A good binder for this surface has to solve two problems at once. The target offers a greasy, proline-rich stretch, P40, L41, P42 and F43, and beside it a hydrophobic patch built from F58, M62 and L65. Charged residues are set around both: D46, R61, E83 and E84. Apolar side chains must cover the grease, while polar ones must come to terms with the charges.

The target is a YqcC-like domain-containing protein from Gammaproteobacteria, and the binder is a small three-helix protein of 67 residues. Every structure and every verdict on binding here comes from computation; nothing has been tested at the bench.

The target sequence: MELSQCQARSAELLLEIEAEMRRIGLWAQEAPSAADLASPLPFCCDTLNFAQWLQFVFLPRMKILLEAGAALPSQCGLAPMAEESFRFVEINTVKISALLRQVDDTLTAGAENCSSH

The starting design, which is the best design so far as we begin: SSEREQFFELMDESKEAVGKIKKRIKESGDTEKAEKKLEEIREIYAFGIAQLELLKKILSELRALLQ

Modelled complex:
């Protein structure tokens, strides 16, 4: 998969993730505090739940990279994080989790295309 | 199961360490180095990269700040 195809696929997936988060009620109206957003840990795991991190940290940062045509991260660990975070929620998270797996796969495929061979 | 379980265990330990550092900063005074180190770590993890070896390194640095 060419790098431009990876970026285009990622942009499509991010739009689908936002739409699905809104559809199933994971899209918040109020942002977390600046202090909570400044967590030094992966996924802001000490201050945010996974849905907050997706909406207020991950999606905005990915949009900036895509708009700039910048390199995308090669691994994010979204799928295992979704599996852990959504284990006991009442809403149906099958589609959002599948979309997050597709992002992980797309970013991995993009990184492989950057190989010298 | 083992590597994934290790990652989440290290995340939990890191959460505890950061909490103790933040409490020390709030209760005491001069912890400028700790605040600066936490900011450097934050910049590394902006995308939630799930790399076990990097998390091990960060936990080691956090524990060093607590000594």
């Amino acid at each position: 998969m060419e790098l431009s195809q990876c970026q285009a696929r990622s942009a499509e997936l991010l739009l689908e993730i936002e739409a699905e988060m809104r559809r199933i009620g994971l899209w918040a109206q109020e942002a977390p505090s600046a202090a909570d957003l400044a967590s030094p840990l992966p996924f802001c795991c000490d201050t945010l739940n996974f849905a907050q991190w997706l909406q207020f940290v991950f999606l905005p940062r990915m949009k900036i990279l895509l708009e700039a045509g910048a390199a995308l991260p090669s691994q994010c660990g979204l799928a295992p994080m979704a599996e852990e975070s959504f284990r006991f929620v009442e809403i149906n998270t099958v589609k959002i989790s599948a979309l997050l797996r597709q992002v992980d796969d797309t970013l991995t495929a993009g990184a492989e295309n950057c190989s010298s061979h | 199961s083992s590597e994934r379980e290790q990652f989440f265990e290290l995340m939990d330990e890191s959460k505890e360490a950061v909490g103790k550092i933040k409490k020390r900063i709030k209760e005491s005074g001069d912890t400028e180095k700790a605040e600066k180190k936490l900011e450097e770590i934050r910049e590394i993890y902006a995308f939630g990269i799930a790399q076990l070896e990097l998390l091990k390194k960060i936990l080691s640095e956090l524990r060093a700040l607590l000594q």

## F8M with M11F

Both substitutions sit on helix 1 of the binder: F8 becomes methionine and M11 becomes phenylalanine. The variant comes out behind in the prediction, so the starting design stays. Before the change, F8 lies against the target's M81 and E84, and M11 against C45 and M81. Afterwards the model gives no trustworthy placement for either new side chain. One possible reason is that the rigid ring at 11 suits this spot less well than flexible methionine.

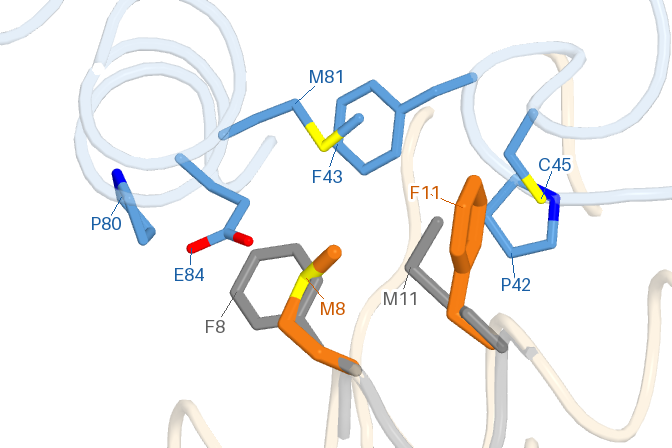
M11F and F8M, laid onto the earlier design's pose, near the target's P42, F43, C45, P80, M81 and E84, with old side chains gray, new ones orange and target residues blue. These views use one predicted model apiece and draw its polar contacts as dashes; the discussion ignores those that don't recur across predictions.

## M11F with R42I

Here M11F returns, now joined by R42I on helix 2. This variant is predicted to bind worse, and the best design so far is unchanged. R42 starts out resting along the target's A38, S39 and P40, with M11 against C45 and M81. Neither replacement settles into a position we can rely on. Isoleucine is shorter than arginine and carries no charge, which may cost contact along that stretch. M11F has now lost in two different pairings, which raises suspicion without proving anything.

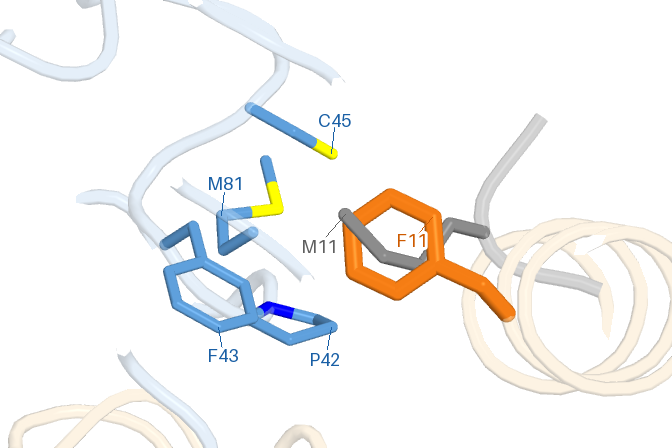
M11F beside the target's P42, F43, C45 and M81.

## F8I with A46T

F8 on helix 1 becomes isoleucine, and A46, in the loop after helix 2, becomes threonine. The pair is inferior by the score and is not carried forward. F8 had covered M81 and E84, while A46 only grazed the target's W53, V57 and R61. The new contacts can't be read with confidence. Threonine is larger and more polar than alanine, so it may be a poor neighbor for W53 and V57, but the two substitutions can't be separated.

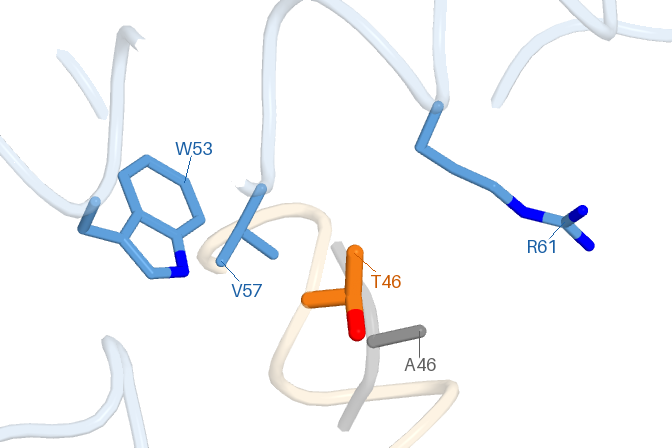
A46T beside the target's W53, V57 and R61.

## F7W with F8N

Two neighbors on helix 1 change together: F7 to tryptophan and F8 to asparagine. The prediction calls this pair tolerated, level with the best design so far, which therefore stays in place. F7 had leaned on the target's F43; W7 covers both P42 and F43. F8 had covered M81 and E84; N8 instead forms a hydrogen bond to E84. Perhaps the wider aromatic surface at 7 makes up for the grease lost at 8.

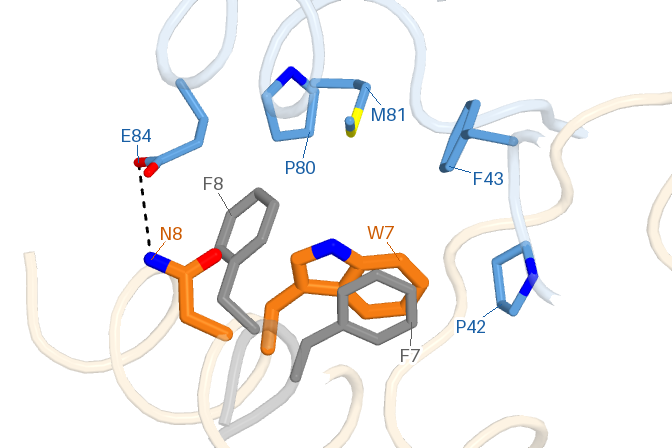
F7W and F8N near the target's P42, F43, P80, M81 and E84.

## K22N, R42F and L62M

This variant spans all three helices: K22N on helix 1, R42F on helix 2 and L62M on helix 3. Together they are predicted to impair binding, and none is kept. K22 had paired its positive charge with the target's D46, R42 had lain along A38, S39 and P40, and L62 had only brushed L41. None of the new side chains has a dependable pose. Asparagine is neutral, so it can't keep the salt bridge to D46, and that is a plausible part of the loss.

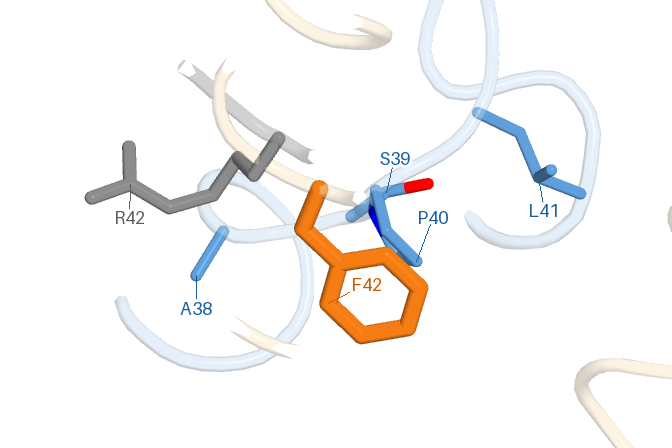
R42F, laid onto the earlier design's pose, beside the target's A38, S39, P40 and L41.

## R4K with L62K

R4, near the start of helix 1, becomes lysine, and L62 on helix 3 becomes lysine too. The variant falls behind in the prediction and is dropped. R4 had formed a salt bridge with the target's E83, and L62 had lightly touched L41. The new contacts are unresolved. R4K preserves the positive charge, so loss of charge can't be the explanation there. L62K, by contrast, brings a charge toward greasy L41, which may be unwelcome.

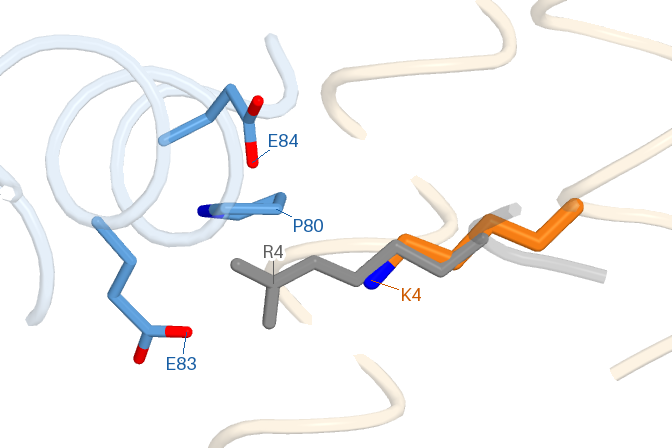
R4K, laid onto the earlier design's pose, near the target's P80, E83 and E84.

## I49N with A50V

Both changes fall in the loop between helices 2 and 3: I49 becomes asparagine and A50 becomes valine. The pair comes out ahead in the prediction and becomes the best design so far. I49 had barely met the target's Q75 and C76; at N49, the binder's backbone now hydrogen-bonds to the backbone of C76. A50 had only skimmed C76 and G77, whereas V50 sits firmly against G77. Valine's extra bulk may account for that closer contact, though the gain belongs to the pair.

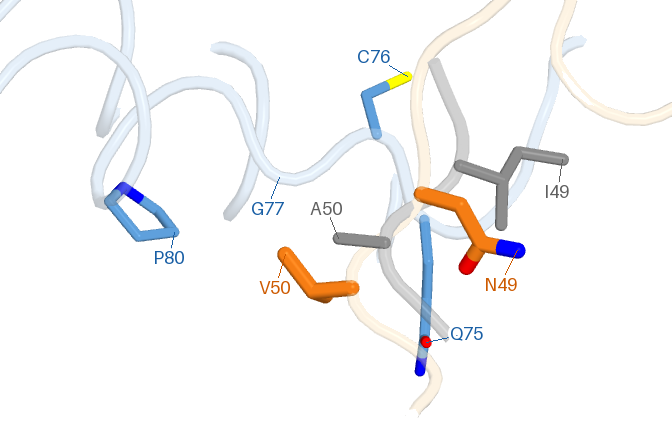
A50V and I49N near the target's Q75, C76, G77 and P80.

## R4E with G19A

Now R4 on helix 1 takes the opposite charge, becoming glutamate, and G19, farther along the same helix, becomes alanine. The combination is predicted to be advantageous, and both substitutions are carried forward. That is a puzzle at position 4. R4 had salt bridges to the target's E83 and E84, with the like charge of R87 nearby; E4 gives up those bridges and sits near E83, a like charge. Residue 19 has no steady target contact before or after, while V50 gains contact with Q75. The contacts don't account for the improvement. Alanine does favor helix more than glycine, so a steadier helix 1 is one possibility.

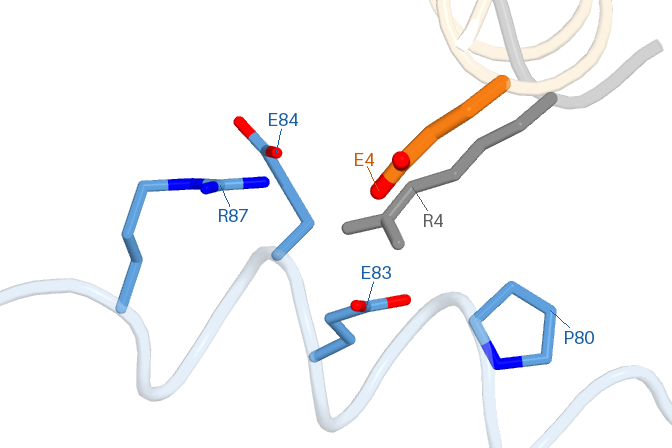
R4E near the target's P80, E83, E84 and R87.

## S14R with Y45F

S14 on helix 1 becomes arginine, and Y45 on helix 2 becomes phenylalanine. This variant is predicted to be strongly damaging, and the best design so far stands. S14 had lightly touched the target's L41, while Y45 had lain against L41 and P42. Neither new side chain can be placed with confidence. Y45F keeps the ring and removes only a hydroxyl, whereas S14R puts a long, charged side chain next to greasy L41. That makes arginine the likelier culprit, but the trial doesn't isolate it.

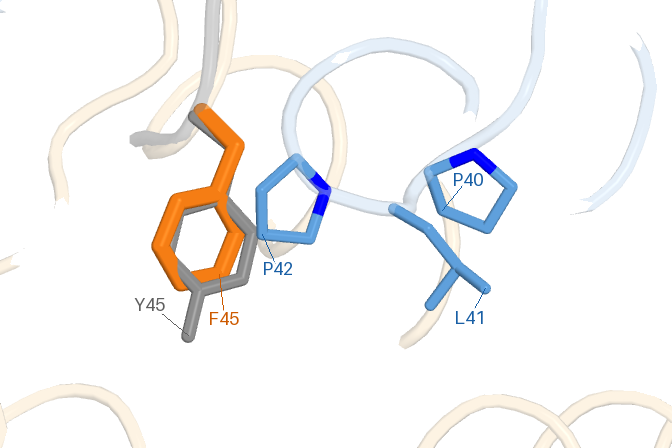
Y45F beside the target's P40, L41 and P42.

## K22W, F47V and Q51L

Helix 1 receives K22W, while the loop after helix 2 receives F47V and Q51L. By the score the variant is far inferior, and nothing is kept. F47 had filled the target's hydrophobic patch, touching F58, R61, M62, L65 and P73. K22 had grazed P40 and D46, and Q51 had rested on Q75. The replacements have no reliable poses. Valine is much smaller than phenylalanine and may leave that patch underfilled, but three changes share the blame.

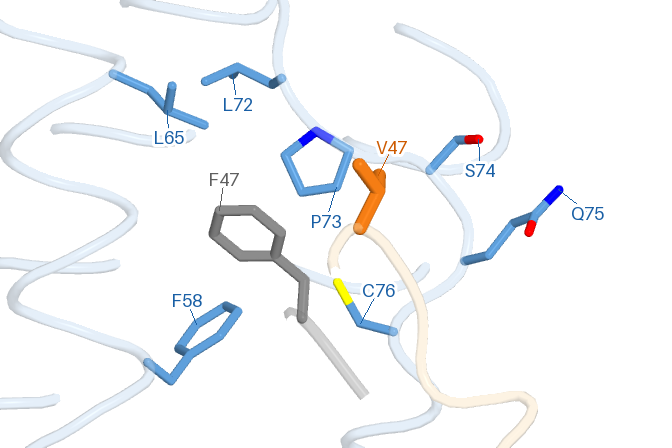
F47V, laid onto the earlier design's pose, near the target's F58, L65, L72, P73, S74, Q75 and C76.

## K22M, R42L and F47W

Position 47 now receives a larger ring, F47W, alongside K22M on helix 1 and R42L on helix 2. The outcome is a large predicted loss, and the best design so far remains. F47 had touched F58, R61, M62, L65 and P73; R42 had covered A38, S39 and P40, with the like charge of R61 close by; K22 had brushed P40 and D46. No new contact is certain. Tryptophan may simply be too large for the space that phenylalanine occupies.

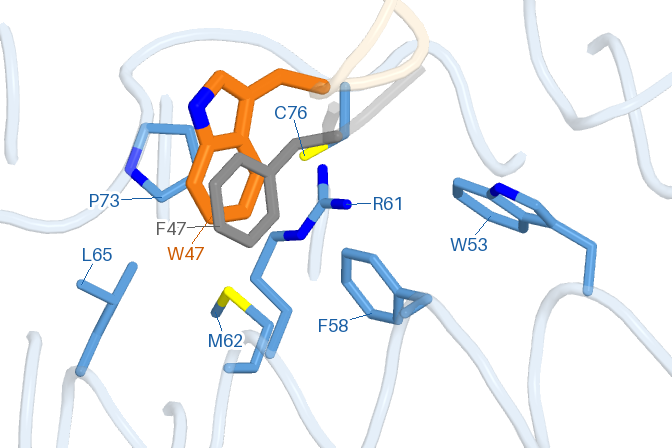
F47W near the target's W53, F58, R61, M62, L65, P73 and C76.

## L38Y, R42D and Y45R

Three helix 2 positions change at once: L38Y, R42D and Y45R. The variant is predicted to bind much worse and is set aside. L38 had pressed on the target's P40, R42 on A38, S39 and P40, and Y45 on L41 and P42. None of their replacements is placed convincingly. R42D would remove the like charge near R61, yet that brings no overall benefit. Y45R swaps a ring for a charge against greasy L41 and P42, which could well hurt.

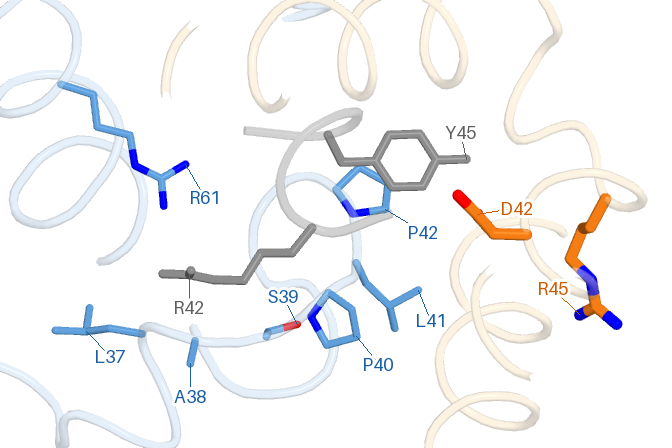
R42D and Y45R, laid onto the earlier design's pose, near the target's L37, A38, S39, P40, L41, P42 and R61.

## L38T with F47Y

L38 on helix 2 becomes threonine, and F47 in the following loop becomes tyrosine. The pair lands far behind in the prediction, leaving the best design so far untouched. L38 had packed against P40, and F47 against F58, R61, M62, L65 and P73. The model leaves both new side chains unresolved. Tyrosine keeps the ring but adds a hydroxyl, which may sit badly in such a greasy patch; threonine's part can't be ruled out.

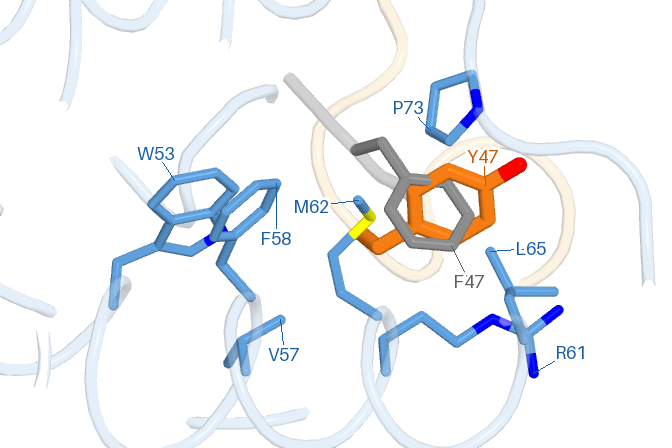
F47Y near the target's W53, V57, F58, R61, M62, L65 and P73.

## F8L with F47M

Two phenylalanines give way to flexible side chains: F8L on helix 1 and F47M in the loop. Binding is predicted to be badly impaired, so neither is adopted. This time the pose is readable. L8 loses M81 and just reaches E84. M47 keeps R61, M62 and P73 but gives up F58 and L65. Elsewhere, K15's side chain loses its hydrogen bond to the backbone of C45, R42 is no longer close to R61, and V50 trades Q75 for P42 and F43. Losing the flat aromatic surface at 47 is a reasonable suspect.

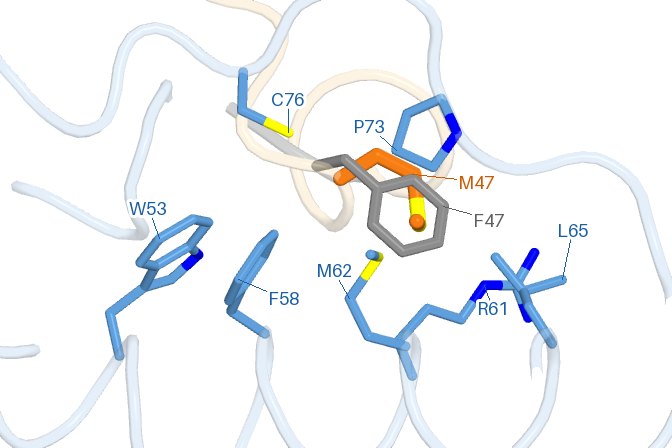
F47M near the target's W53, F58, R61, M62, L65, P73 and C76.

## V18T with L38F

V18 on helix 1 becomes threonine, and L38 on helix 2 becomes phenylalanine. The variant is predicted to bind worse, and the best design so far holds. V18 had covered both P40 and L41; T18 keeps only P40. F38 still rests on P40, as leucine did. Around them, R42 loses S39 and P40, and V50 loses Q75. Threonine is more polar than valine, which may explain the lost contact with L41.

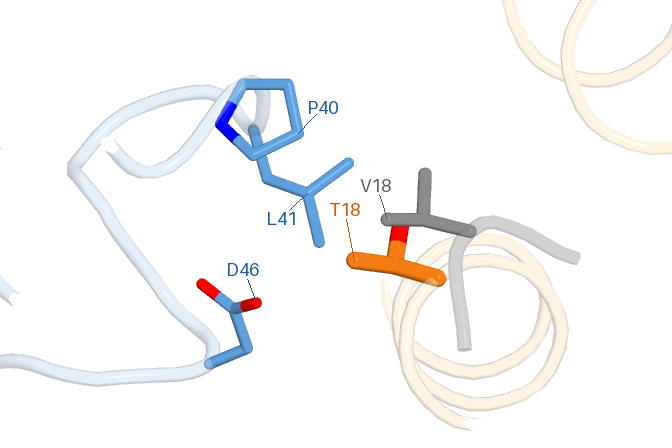
V18T near the target's P40, L41 and D46.

## A46E with V50A

In the loop, A46 becomes glutamate and V50 goes back to alanine. This is a strongly damaging pair by the prediction, and it is rejected. The backbone at A46 had hydrogen-bonded to the target's R61, but E46 makes no steady contact, despite a charge that might have suited arginine. V50 had lain against Q75 and G77; A50 meets F43 instead. S14 gains L41 and L55 gains P42, while L38 loses P40, Y45 loses L41, and R42 moves away from R61. The larger, charged side chain at 46 may be what disturbs the loop.

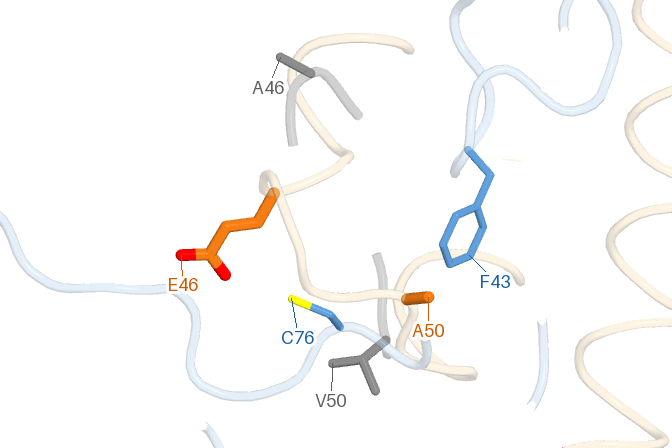
V50A and A46E near the target's F43 and C76, with the old binder laid onto the new pose.

## S14A, S28D and T31S

S14A and S28D lie on helix 1, and T31S lies in the loop that follows it. Together they are superior by a wide margin in the prediction, and all three enter the best design so far. S14 had barely met the target's L41, whereas A14 makes firm contact with it. Positions 28 and 31 touch nothing steadily before or after. V50 gains F43 and P80 and gives up Q75. Alanine is less polar than serine and so a better match for L41, though that alone may not explain so large a gain.

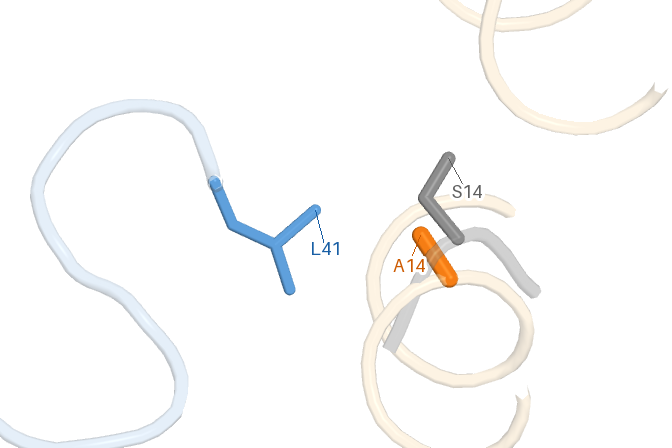
S14A beside the target's L41.

## F7L with K15S

Helix 1 changes twice, with F7 becoming leucine and K15 becoming serine. The variant is predicted to be damaging, and the best design so far is retained. F7 had only skimmed P42, and L7 has no steady contact. K15 had packed along L41, C45 and D46, with its side chain hydrogen-bonded to the backbone of C45; S15 merely grazes the same three residues. V50 also loses G77 and P80. Serine is short and uncharged, so it probably can't replace lysine's reach.

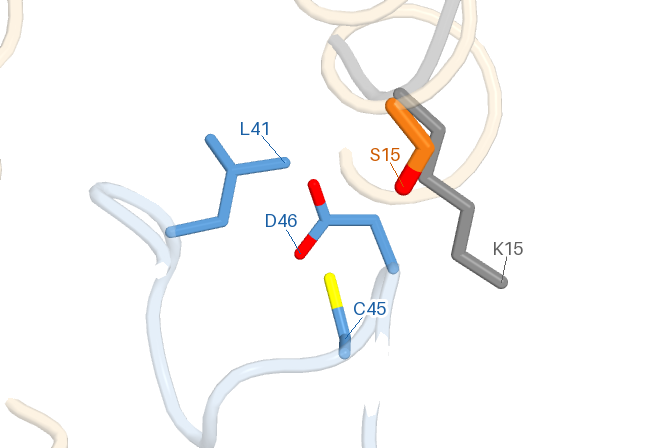
K15S near the target's L41, C45 and D46.

## F7Y with F8Y

Finally, both neighboring phenylalanines on helix 1 become tyrosine. The prediction finds no real difference, so the best design so far keeps its place. Y7 lightly touches P42, F43 and M81, where F7 had met only P42. Y8 still covers M81 and E84, as F8 did. E4 loses its contact with P80. Keeping an aromatic ring at 8 seems to be enough to preserve that contact.

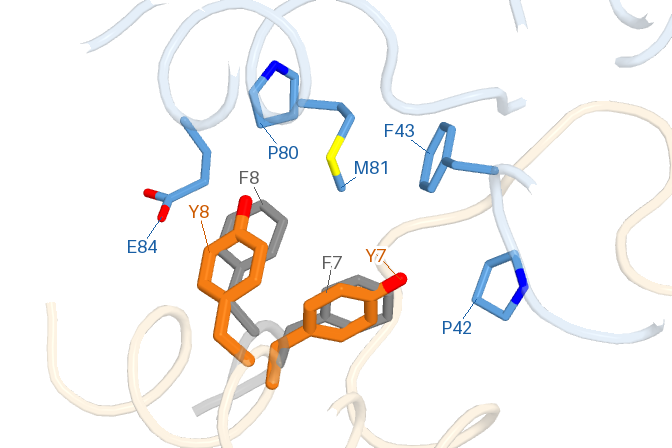
F8Y and F7Y near the target's P42, F43, P80, M81 and E84.

## What this target wants

The overall best is the variant that brought in S14A, S28D and T31S on top of the earlier gains, and it is predicted to bind far better than the starting design: SSEEEQFFELMDEAKEAVAKIKKRIKEDGDSEKAEKKLEEIREIYAFGNVQLELLKKILSELRALLQ

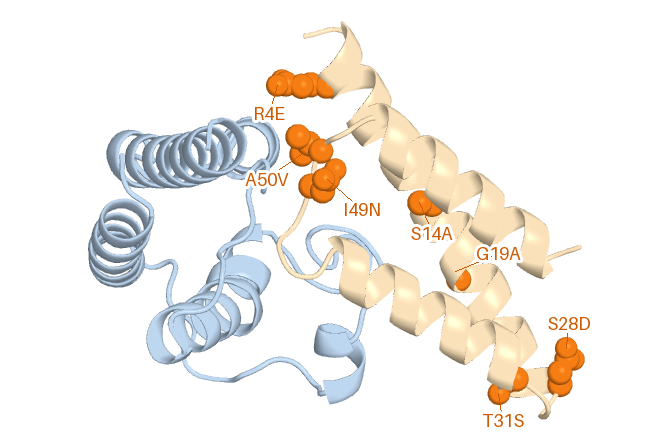
The whole final complex, with the target in pale blue, the binder in pale orange, and the side chains that differ from the start as orange spheres.

The predictions favor a greasy core with a few well-placed polar contacts. Phenylalanine at 47 fills the patch around F58, M62 and L65; valine, tryptophan, tyrosine and methionine all lose there, though always in company. Along P40, L41 and P42, the favored side chains are alanine at 14, valine at 18, leucine at 38 and tyrosine at 45. Avoid arginine at 14 or 45, with the caution that neither was tried alone.

Lysine at 22 offers D46 an opposite charge, and every neutral replacement tried falls behind. Lysine at 15 adds reach and a hydrogen bond to C45's backbone. Arginine at 42 is also best kept, despite R61 nearby. In the loop, the predictions favor small alanine at 46, and asparagine and valine at 49 and 50.

Positions 7 and 8 are more forgiving: tyrosine at both, or tryptophan followed by asparagine, holds level, while the variants with aliphatic replacements there lose. Methionine at 11 looks safer than phenylalanine. Glutamate at 4 belongs to a winning pair, but its contacts don't say why, so treat it as an observation and not a rule.